# Designing a minibinder against a DNA replication protein

The surface this binder covers on its target, a DNA replication protein, is made of short helical stretches and the loops around them. It presents two tryptophans, several arginines, a lysine and a scattering of polar and acidic side chains. The binder has 67 residues and lays two helices across it.

Target sequence: MDYFNELTGSRCASLVPFEKALSTVKSKDQCYTAEELKLVIRWAHVNWGHSFKPENLCRMTRFDGYLSDALIWADGHGSNPKACPHEEIIKLWNEKFPSKAVSLHEWNRRRPAYRDLEAVWNGKTTQGNWRELKHMGMAFELISKSSLFGTRGDQPWLTLDWILNPKNWGSVYEQAINEHRERKGVKA

Starting binder: SEWEHDRRLFLGYIRNAQSSIRESRRKLKKTKDGEDRQNYRDRIAILKGEEKGLKALLAQLRKEYGV

The two are predicted to dock like this:
Amino acid sequence: MDYFNELTGSRCASLVPFEKALSTVKSKDQCYTAEELKLVIRWAHVNWGHSFKPENLCRMTRFDGYLSDALIWADGHGSNPKACPHEEIIKLWNEKFPSKAVSLHEWNRRRPAYRDLEAVWNGKTTQGNWRELKHMGMAFELISKSSLFGTRGDQPWLTLDWILNPKNWGSVYEQAINEHRERKGVKA
Amino acid sequence: SEWEHDRRLFLGYIRNAQSSIRESRRKLKKTKDGEDRQNYRDRIAILKGEEKGLKALLAQLRKEYGV
Repeated sequence: MDYFNELTGSRCASLVPFEKALSTVKSKDQCYTAEELKLVIRWAHVNWGHSFKPENLCRMTRFDGYLSDALIWADGHGSNPKACPHEEIIKLWNEKFPSKAVSLHEWNRRRPAYRDLEAVWNGKTTQGNWRELKHMGMAFELISKSSLFGTRGDQPWLTLDWILNPKNWGSVYEQAINEHRERKGVKA
Repeated sequence: SEWEHDRRLFLGYIRNAQSSIRESRRKLKKTKDGEDRQNYRDRIAILKGEEKGLKALLAQLRKEYGV
């Protein structure tokens, strides 16, 4: 339950659907595991375009199909096993860019950048590791030193939301990394 | 050249803003909830501001490079 609420931003209280899933026999003498349940939760959160309740996810006549889809998804892509730490990441942004600070009251699921941040969090570092809070801090540090921000930082359109837009993030991050490497004498 | 690099980069960001505007307009057409519709209109206004700012920056850069 806590994993579900943390990942989806929900406040569900009943454990009954999850208890039902964990007690359902998927094959002879084997029930679905907590790890399989967590995988299906991540898969649904990323791939379903709407909010959902535990009971909708834990429809046991359909759950094996969901797990099959989630396993295929995990082989090709997957998502960070850790839920995106939105508040901590926003605090890191606000510390690095105080003139462009984002109010936590206005940081919620209705803001398109909210899901964009989750997409960044679900990516991997250049070394193939899942992102952690320290990697987000380093990304903001490199971006703050990049030619985009270091010389044009007071442009009003140059905001956290703009950076996180999936159409922009890749170019912004890649430029920041390449410029960092050039400053250290390493060619990109 | 530095001009060609910057031109390509900021034209790309301009095209990204334009693409995001088109996407938001399509979603606005499909959305019936009044609050969600207002959120899309607000997003479009922000994106238009981004496009305008990027175009102004590119024009300034062209002037600085003398092209």

All structures here are computed models of the complex, and all binding outcomes are predictions drawn from them, not measurements. Each variant is built on the best design so far and compared with it. Mutations are always in the binder, and residues numbered above 100 belong to the target.

## The second helix and the arginine loop

What happens when N39D + G53A are introduced into the second helix? Predicted binding is greatly reduced, and the starting design stays. N39 only grazes the target's R110, as G53 does W157. An aspartate near an arginine looks attractive, but the variant cannot be placed reliably on the target. Such light original contacts do not explain so large a loss.

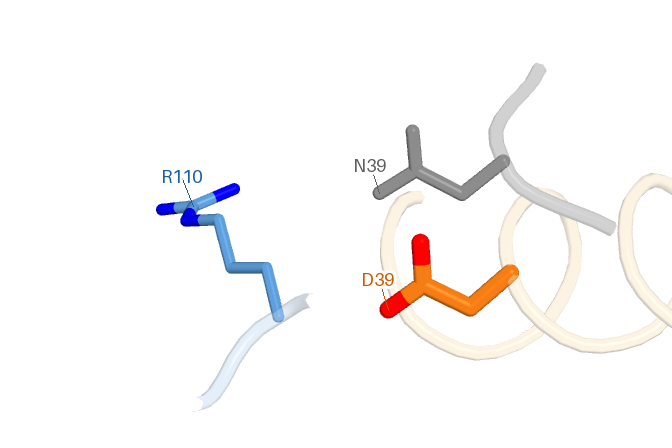
N39D beside the target's R110, with the old side chain in gray, the new one in orange and target residues in blue. Only one of the repeated predictions is pictured each time, with dashes for its possible hydrogen bonds; the discussion ignores those that don't recur across predictions.

How does N39Q + R43V fare? The modelled interaction gets much weaker, with no dependable binding position, and the pair is dropped. Glutamine lengthens the amide near R110, while valine replaces a long arginine that rests on the target's P112. A short, branched side chain may fail to reach that proline, and it also favors a helix less.

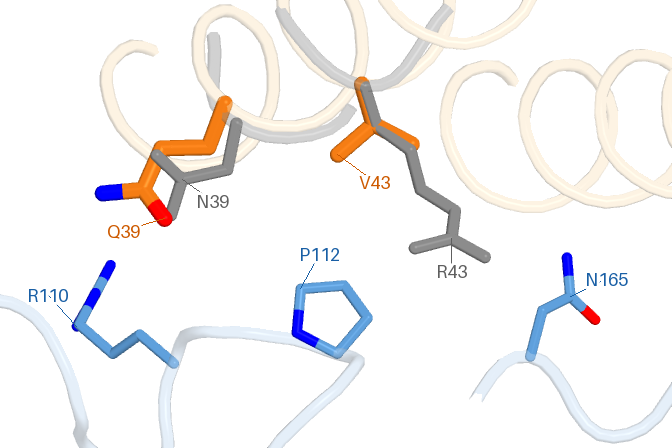
R43V and N39Q near the target's R110, P112 and N165, with the variant laid onto the earlier design's pose.

## The first helix and the surface around K167

What follows from Y13S + R43Y, one mutation in each helix? The variant is predicted to bind worse and is not kept. Y13 lies against the target's W162, N168, S171 and V172, a patch that serine is too small to cover. At 43, a rigid ring replaces the flexible chain on P112. The variant's placement is uncertain, and either mutation could be responsible.

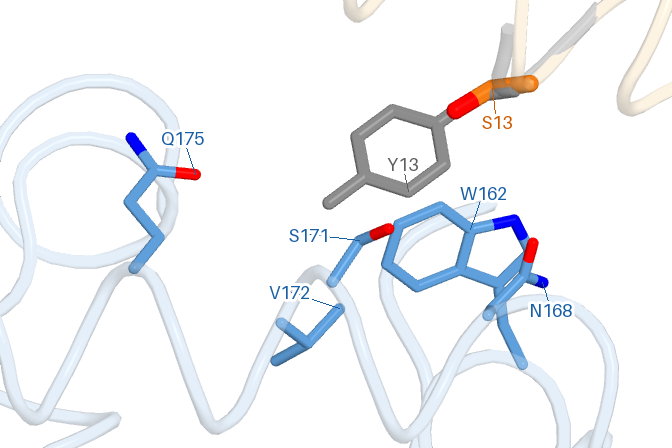
Y13S with the target's W162, N168, S171, V172 and Q175, the variant superimposed on the earlier design's pose.

What about the conservative-looking N16D + D36E? Predicted affinity is far lower and the model finds no reliable pose, so the starting design remains. N16 sits against the target's K167 and hydrogen-bonds to its backbone and to N168. Aspartate has the same shape but lacks the amide's hydrogen donor, which may break that arrangement. D36E keeps its charge, though extra length could disturb the salt bridge with R110.

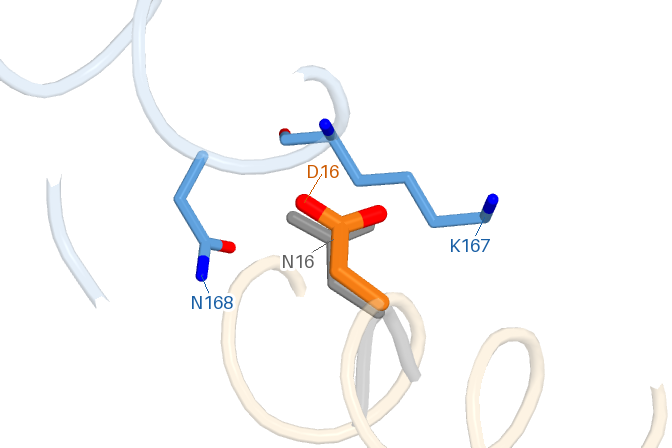
N16D next to the target's K167 and N168, with the variant laid onto the earlier design's pose.

## The second helix along W157 and W162

What do E35D + L57F do at opposite ends of the second helix? The modelled interface improves greatly, and this variant becomes the best design so far. L57 packs against the target's R152 and W157; F57 keeps both and also reaches Q155. The shorter D35 gives up E35's salt bridge and barely meets R110. The gain therefore probably comes from the broad ring, which suits a tryptophan and an arginine, though neither mutation is tested alone.

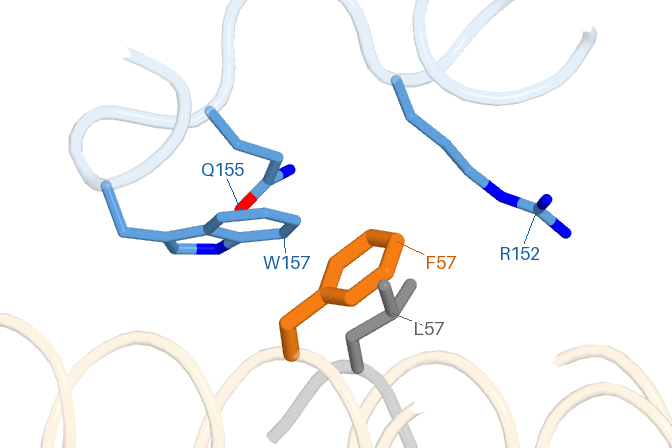
L57F among the target's R152, Q155 and W157.

With D35 and F57 in place, what is the effect of E50K + F57E? The variant is predicted to bind much worse and is discarded. E50 lies on the target's W162, and lysine reverses its charge. Glutamate at 57 could in principle pair with R152, but it gives up the ring against W157. No trustworthy pose emerges, suggesting that a possible salt bridge does not make up for these changes.

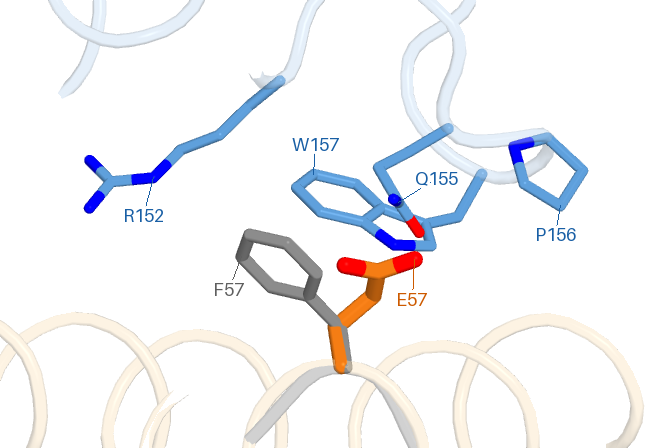
F57E near the target's R152, Q155, P156 and W157, with the variant placed on the earlier design's pose.

How do the neighboring mutations G53N + L54P behave? The modelled interface deteriorates sharply, leaving no convincing placement, and neither is retained. L54 packs on the target's W157, which G53 just brushes. Proline removes the leucine's hydrophobic reach and a backbone hydrogen bond, so it probably distorts the helix. Asparagine may also crowd the tryptophan.

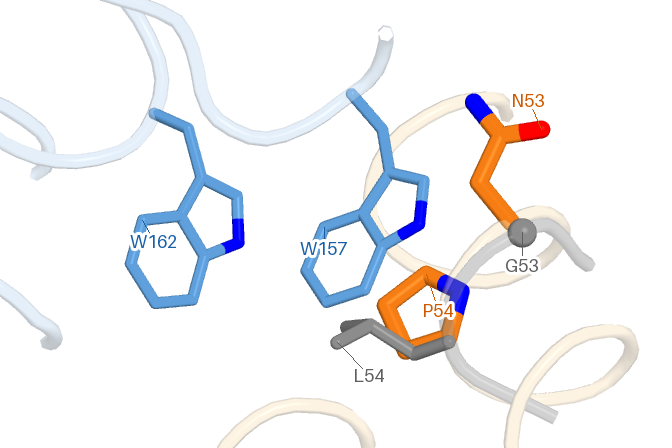
L54P and G53N beside the target's W157 and W162.

What comes of E23K + E50L? Predicted binding falls steeply, and the best design so far stands. E23, in the first helix, forms a salt bridge with the target's K167, so lysine would turn attraction into repulsion. Leucine seems a reasonable partner for W162, but without a reliable pose its effect cannot be separated from the charge reversal.

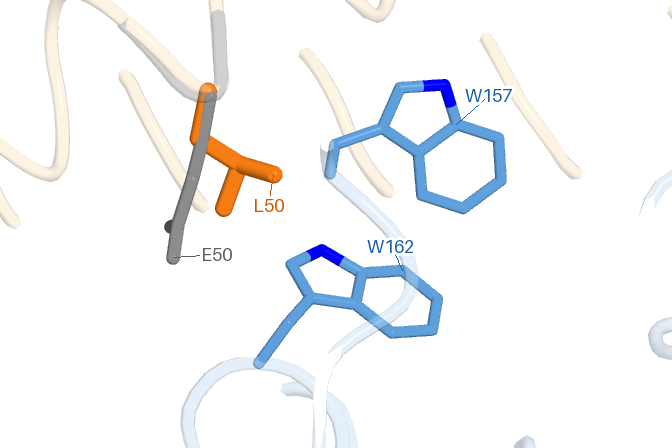
E50L by the target's W157 and W162, with the variant laid onto the earlier design's pose.

And S20R + F57Q? The modelled interaction is far weaker, the binder's position is unresolved, and both mutations are set aside. S20 hydrogen-bonds to the target's N165 and nestles against K167, where arginine would bring bulk and a like charge. Glutamine at 57 replaces the aromatic surface against R152, Q155 and W157 with a flexible polar chain. Each is a plausible liability.

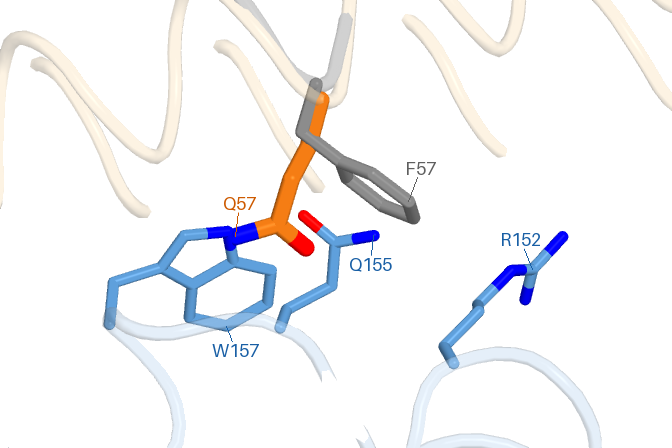
F57Q with the target's R152, Q155 and W157, the variant superimposed on the earlier design's pose.

## Around P112 and the start of the second helix

Where does D6N + N39Y lead? Predicted binding is improved, and both mutations join D35 and F57 in the best design so far. N39 scarcely reaches the target's R110, whereas Y39 packs against P112 and R115. Proline rings and arginine side chains both make good partners for an aromatic face. In the first helix, N6 loses the salt bridge that D6 makes with R152, so the tyrosine is the likelier source of the gain.

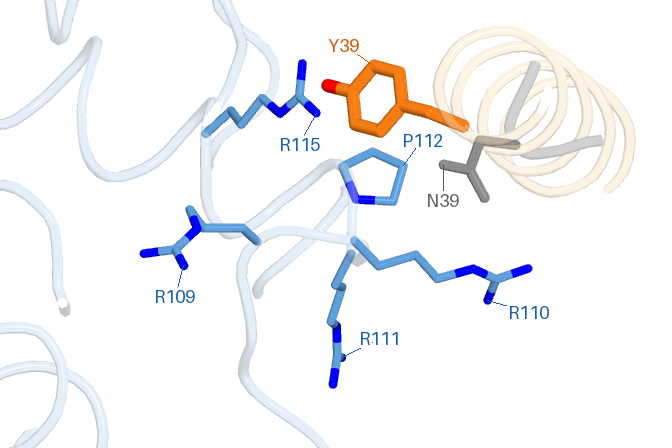
N39Y beside the target's R109, R110, R111, P112 and R115.

What does G34S + V67A change? Predicted binding is essentially unchanged, and the pair is not adopted. Position 34 lies early in the second helix and 67 at the binder's tail. Neither holds a steady contact with the target before or after mutation, which fits the outcome.

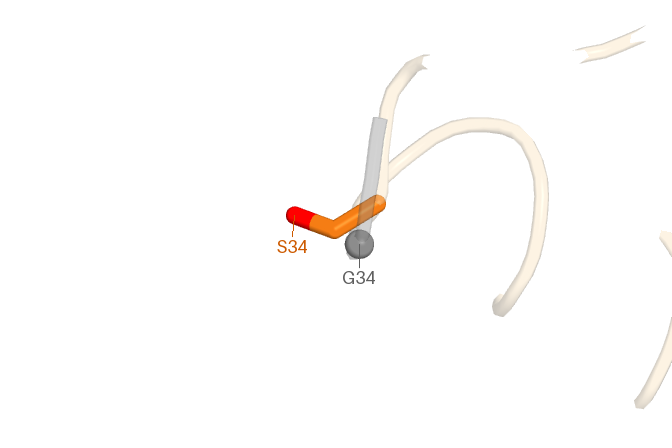
G34S, with no target residue near enough to be drawn.

What if the pairing is G34S + G49S? Predicted affinity stays about the same, so both glycines remain. Like the residues they replace, these second-helix serines make no lasting contact with the target. A small added side chain appears to be tolerated without contributing anything.

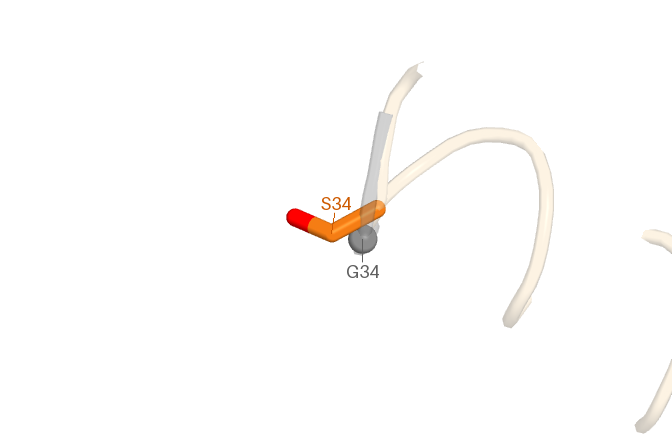
G34S in this pairing, with no target residue within drawing range.

How does the interface respond to R43Y + L54F? It deteriorates severely in the model, with no settled pose, and the variant is rejected. In the best design so far, R43 both packs on the target's P112 and forms a salt bridge with D116, which tyrosine cannot do. Phenylalanine may be too bulky for L54's place against W157. Aromatic rings evidently do not suit every combination of positions on this helix.

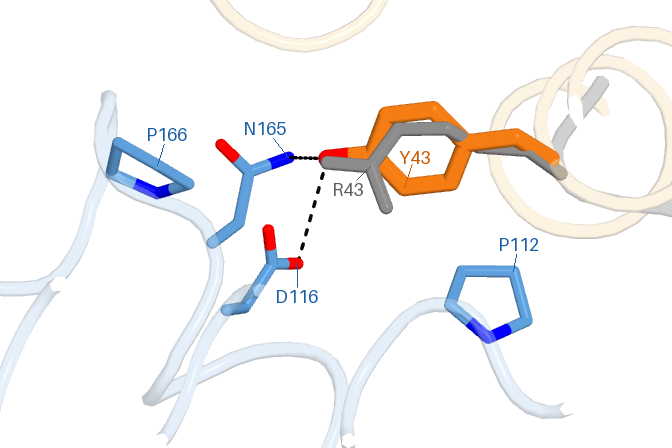
R43Y near the target's P112, D116, N165 and P166.

What is the result of Y39K + L54R? Predicted affinity is much lower, and Y39 and L54 stay. Lysine removes the ring on the target's P112 and R115 and puts a positive charge near a run of arginines. Arginine at 54 places a charge where leucine covers W157. Repulsion and lost packing are likely causes, but the variant's pose is too uncertain to confirm them.

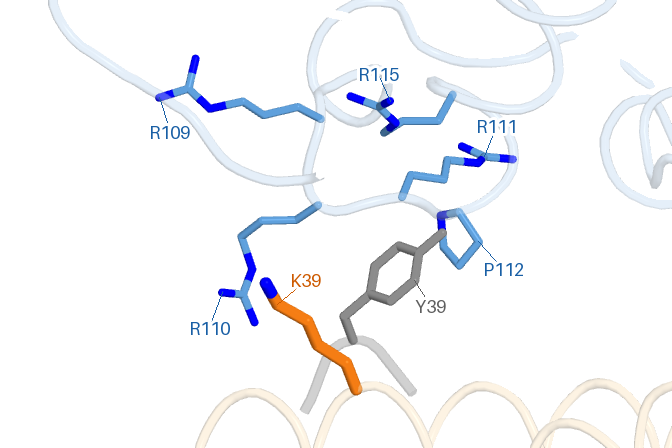
Y39K facing the target's R109, R110, R111, P112 and R115.

## The two helices around W162

What happens with L9P + E50N? The modelled interaction gets weaker, and the variant is not carried forward. N50 still packs on the target's W162, as E50 does. L9's faint touch on Q175 disappears and, more tellingly, the unmutated Y13 loses its packing on N168, S171 and V172. A proline one turn earlier probably disturbs the first helix and shifts the tyrosine, although N50 may contribute.

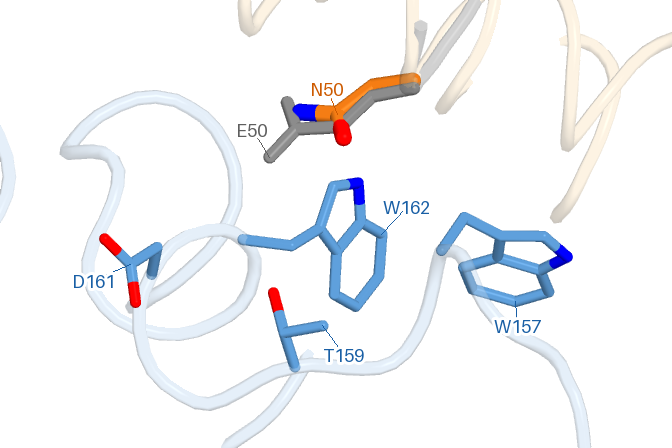
E50N among the target's W157, T159, D161 and W162.

How does G49S + V67A compare? The variant is predicted to bind about as well, and the best design so far is retained. Neither the second-helix position nor the tail engages the target steadily with either side chain. This agrees with the other pairings of these mutations.

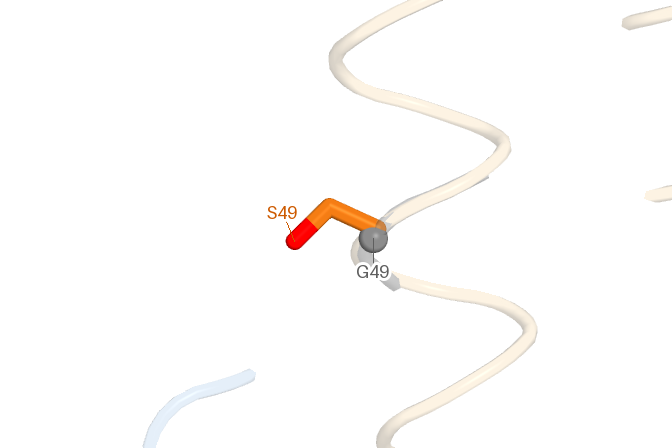
G49S, with no target residue close enough to show.

What do E50R + F57I produce? Predicted binding is sharply reduced, and the pair is not kept. Arginine puts a longer, oppositely charged chain where E50 meets the target's W162. Isoleucine is hydrophobic but lacks the flat ring that spans R152, Q155 and W157. The model offers no secure pose, and since every mutation at 50 comes with another suspect, that position's preference remains unclear.

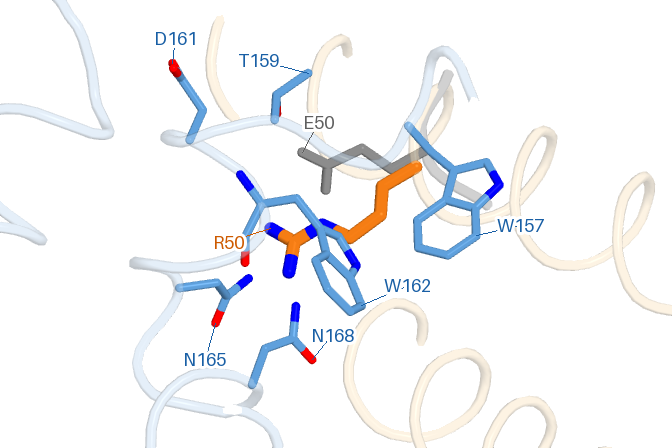
E50R near the target's W157, T159, D161, W162, N165 and N168, with the variant laid onto the earlier design's pose.

## What this surface asks of a binder

The best design overall carries D6N + E35D + N39Y + L57F. It is predicted to bind far better than the starting design, and its interface is modelled with confidence.

Final binder: SEWEHNRRLFLGYIRNAQSSIRESRRKLKKTKDGDDRQYYRDRIAILKGEEKGLKAFLAQLRKEYGV

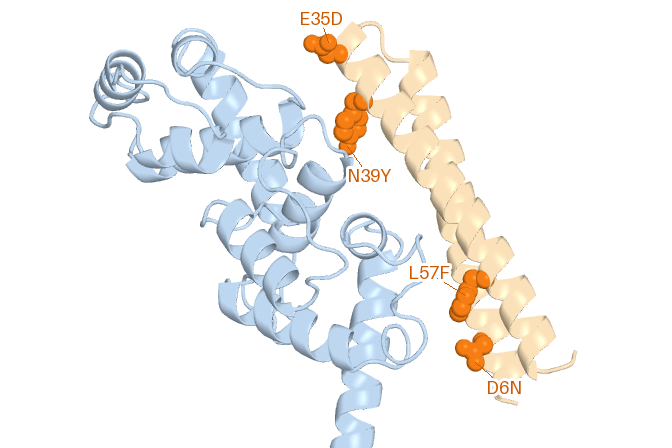
The whole final complex, with the target in pale blue, the binder in pale orange and the side chains that differ from the start as orange spheres.

The predictions favor aromatic rings at three binder positions: Y13 on the target's W162, N168, S171 and V172, Y39 on P112 and R115, and F57 on R152, Q155 and W157. Leucine at 54 completes the packing on W157. F10 against L148 and W157, and I46 against P112, also contribute contacts but are never mutated.

Around the target's K167, the models favor a close polar fit: an amide at binder position 16, small hydroxyl side chains at 19 and 20, and an acid at 23. On the second helix, R43 supplies both packing on P112 and a charge for D116, while E50 lies on W162. Because mutations come in pairs, these individual preferences are inferences.

The predictions argue against prolines within the helices, positive charges facing K167 or the arginine loop, and replacing the ring at 57 with polar or branched side chains. The salt bridges from binder positions 6 and 35 appear expendable when packing improves elsewhere, and the small changes at 34, 49 and 67 bring no predicted benefit.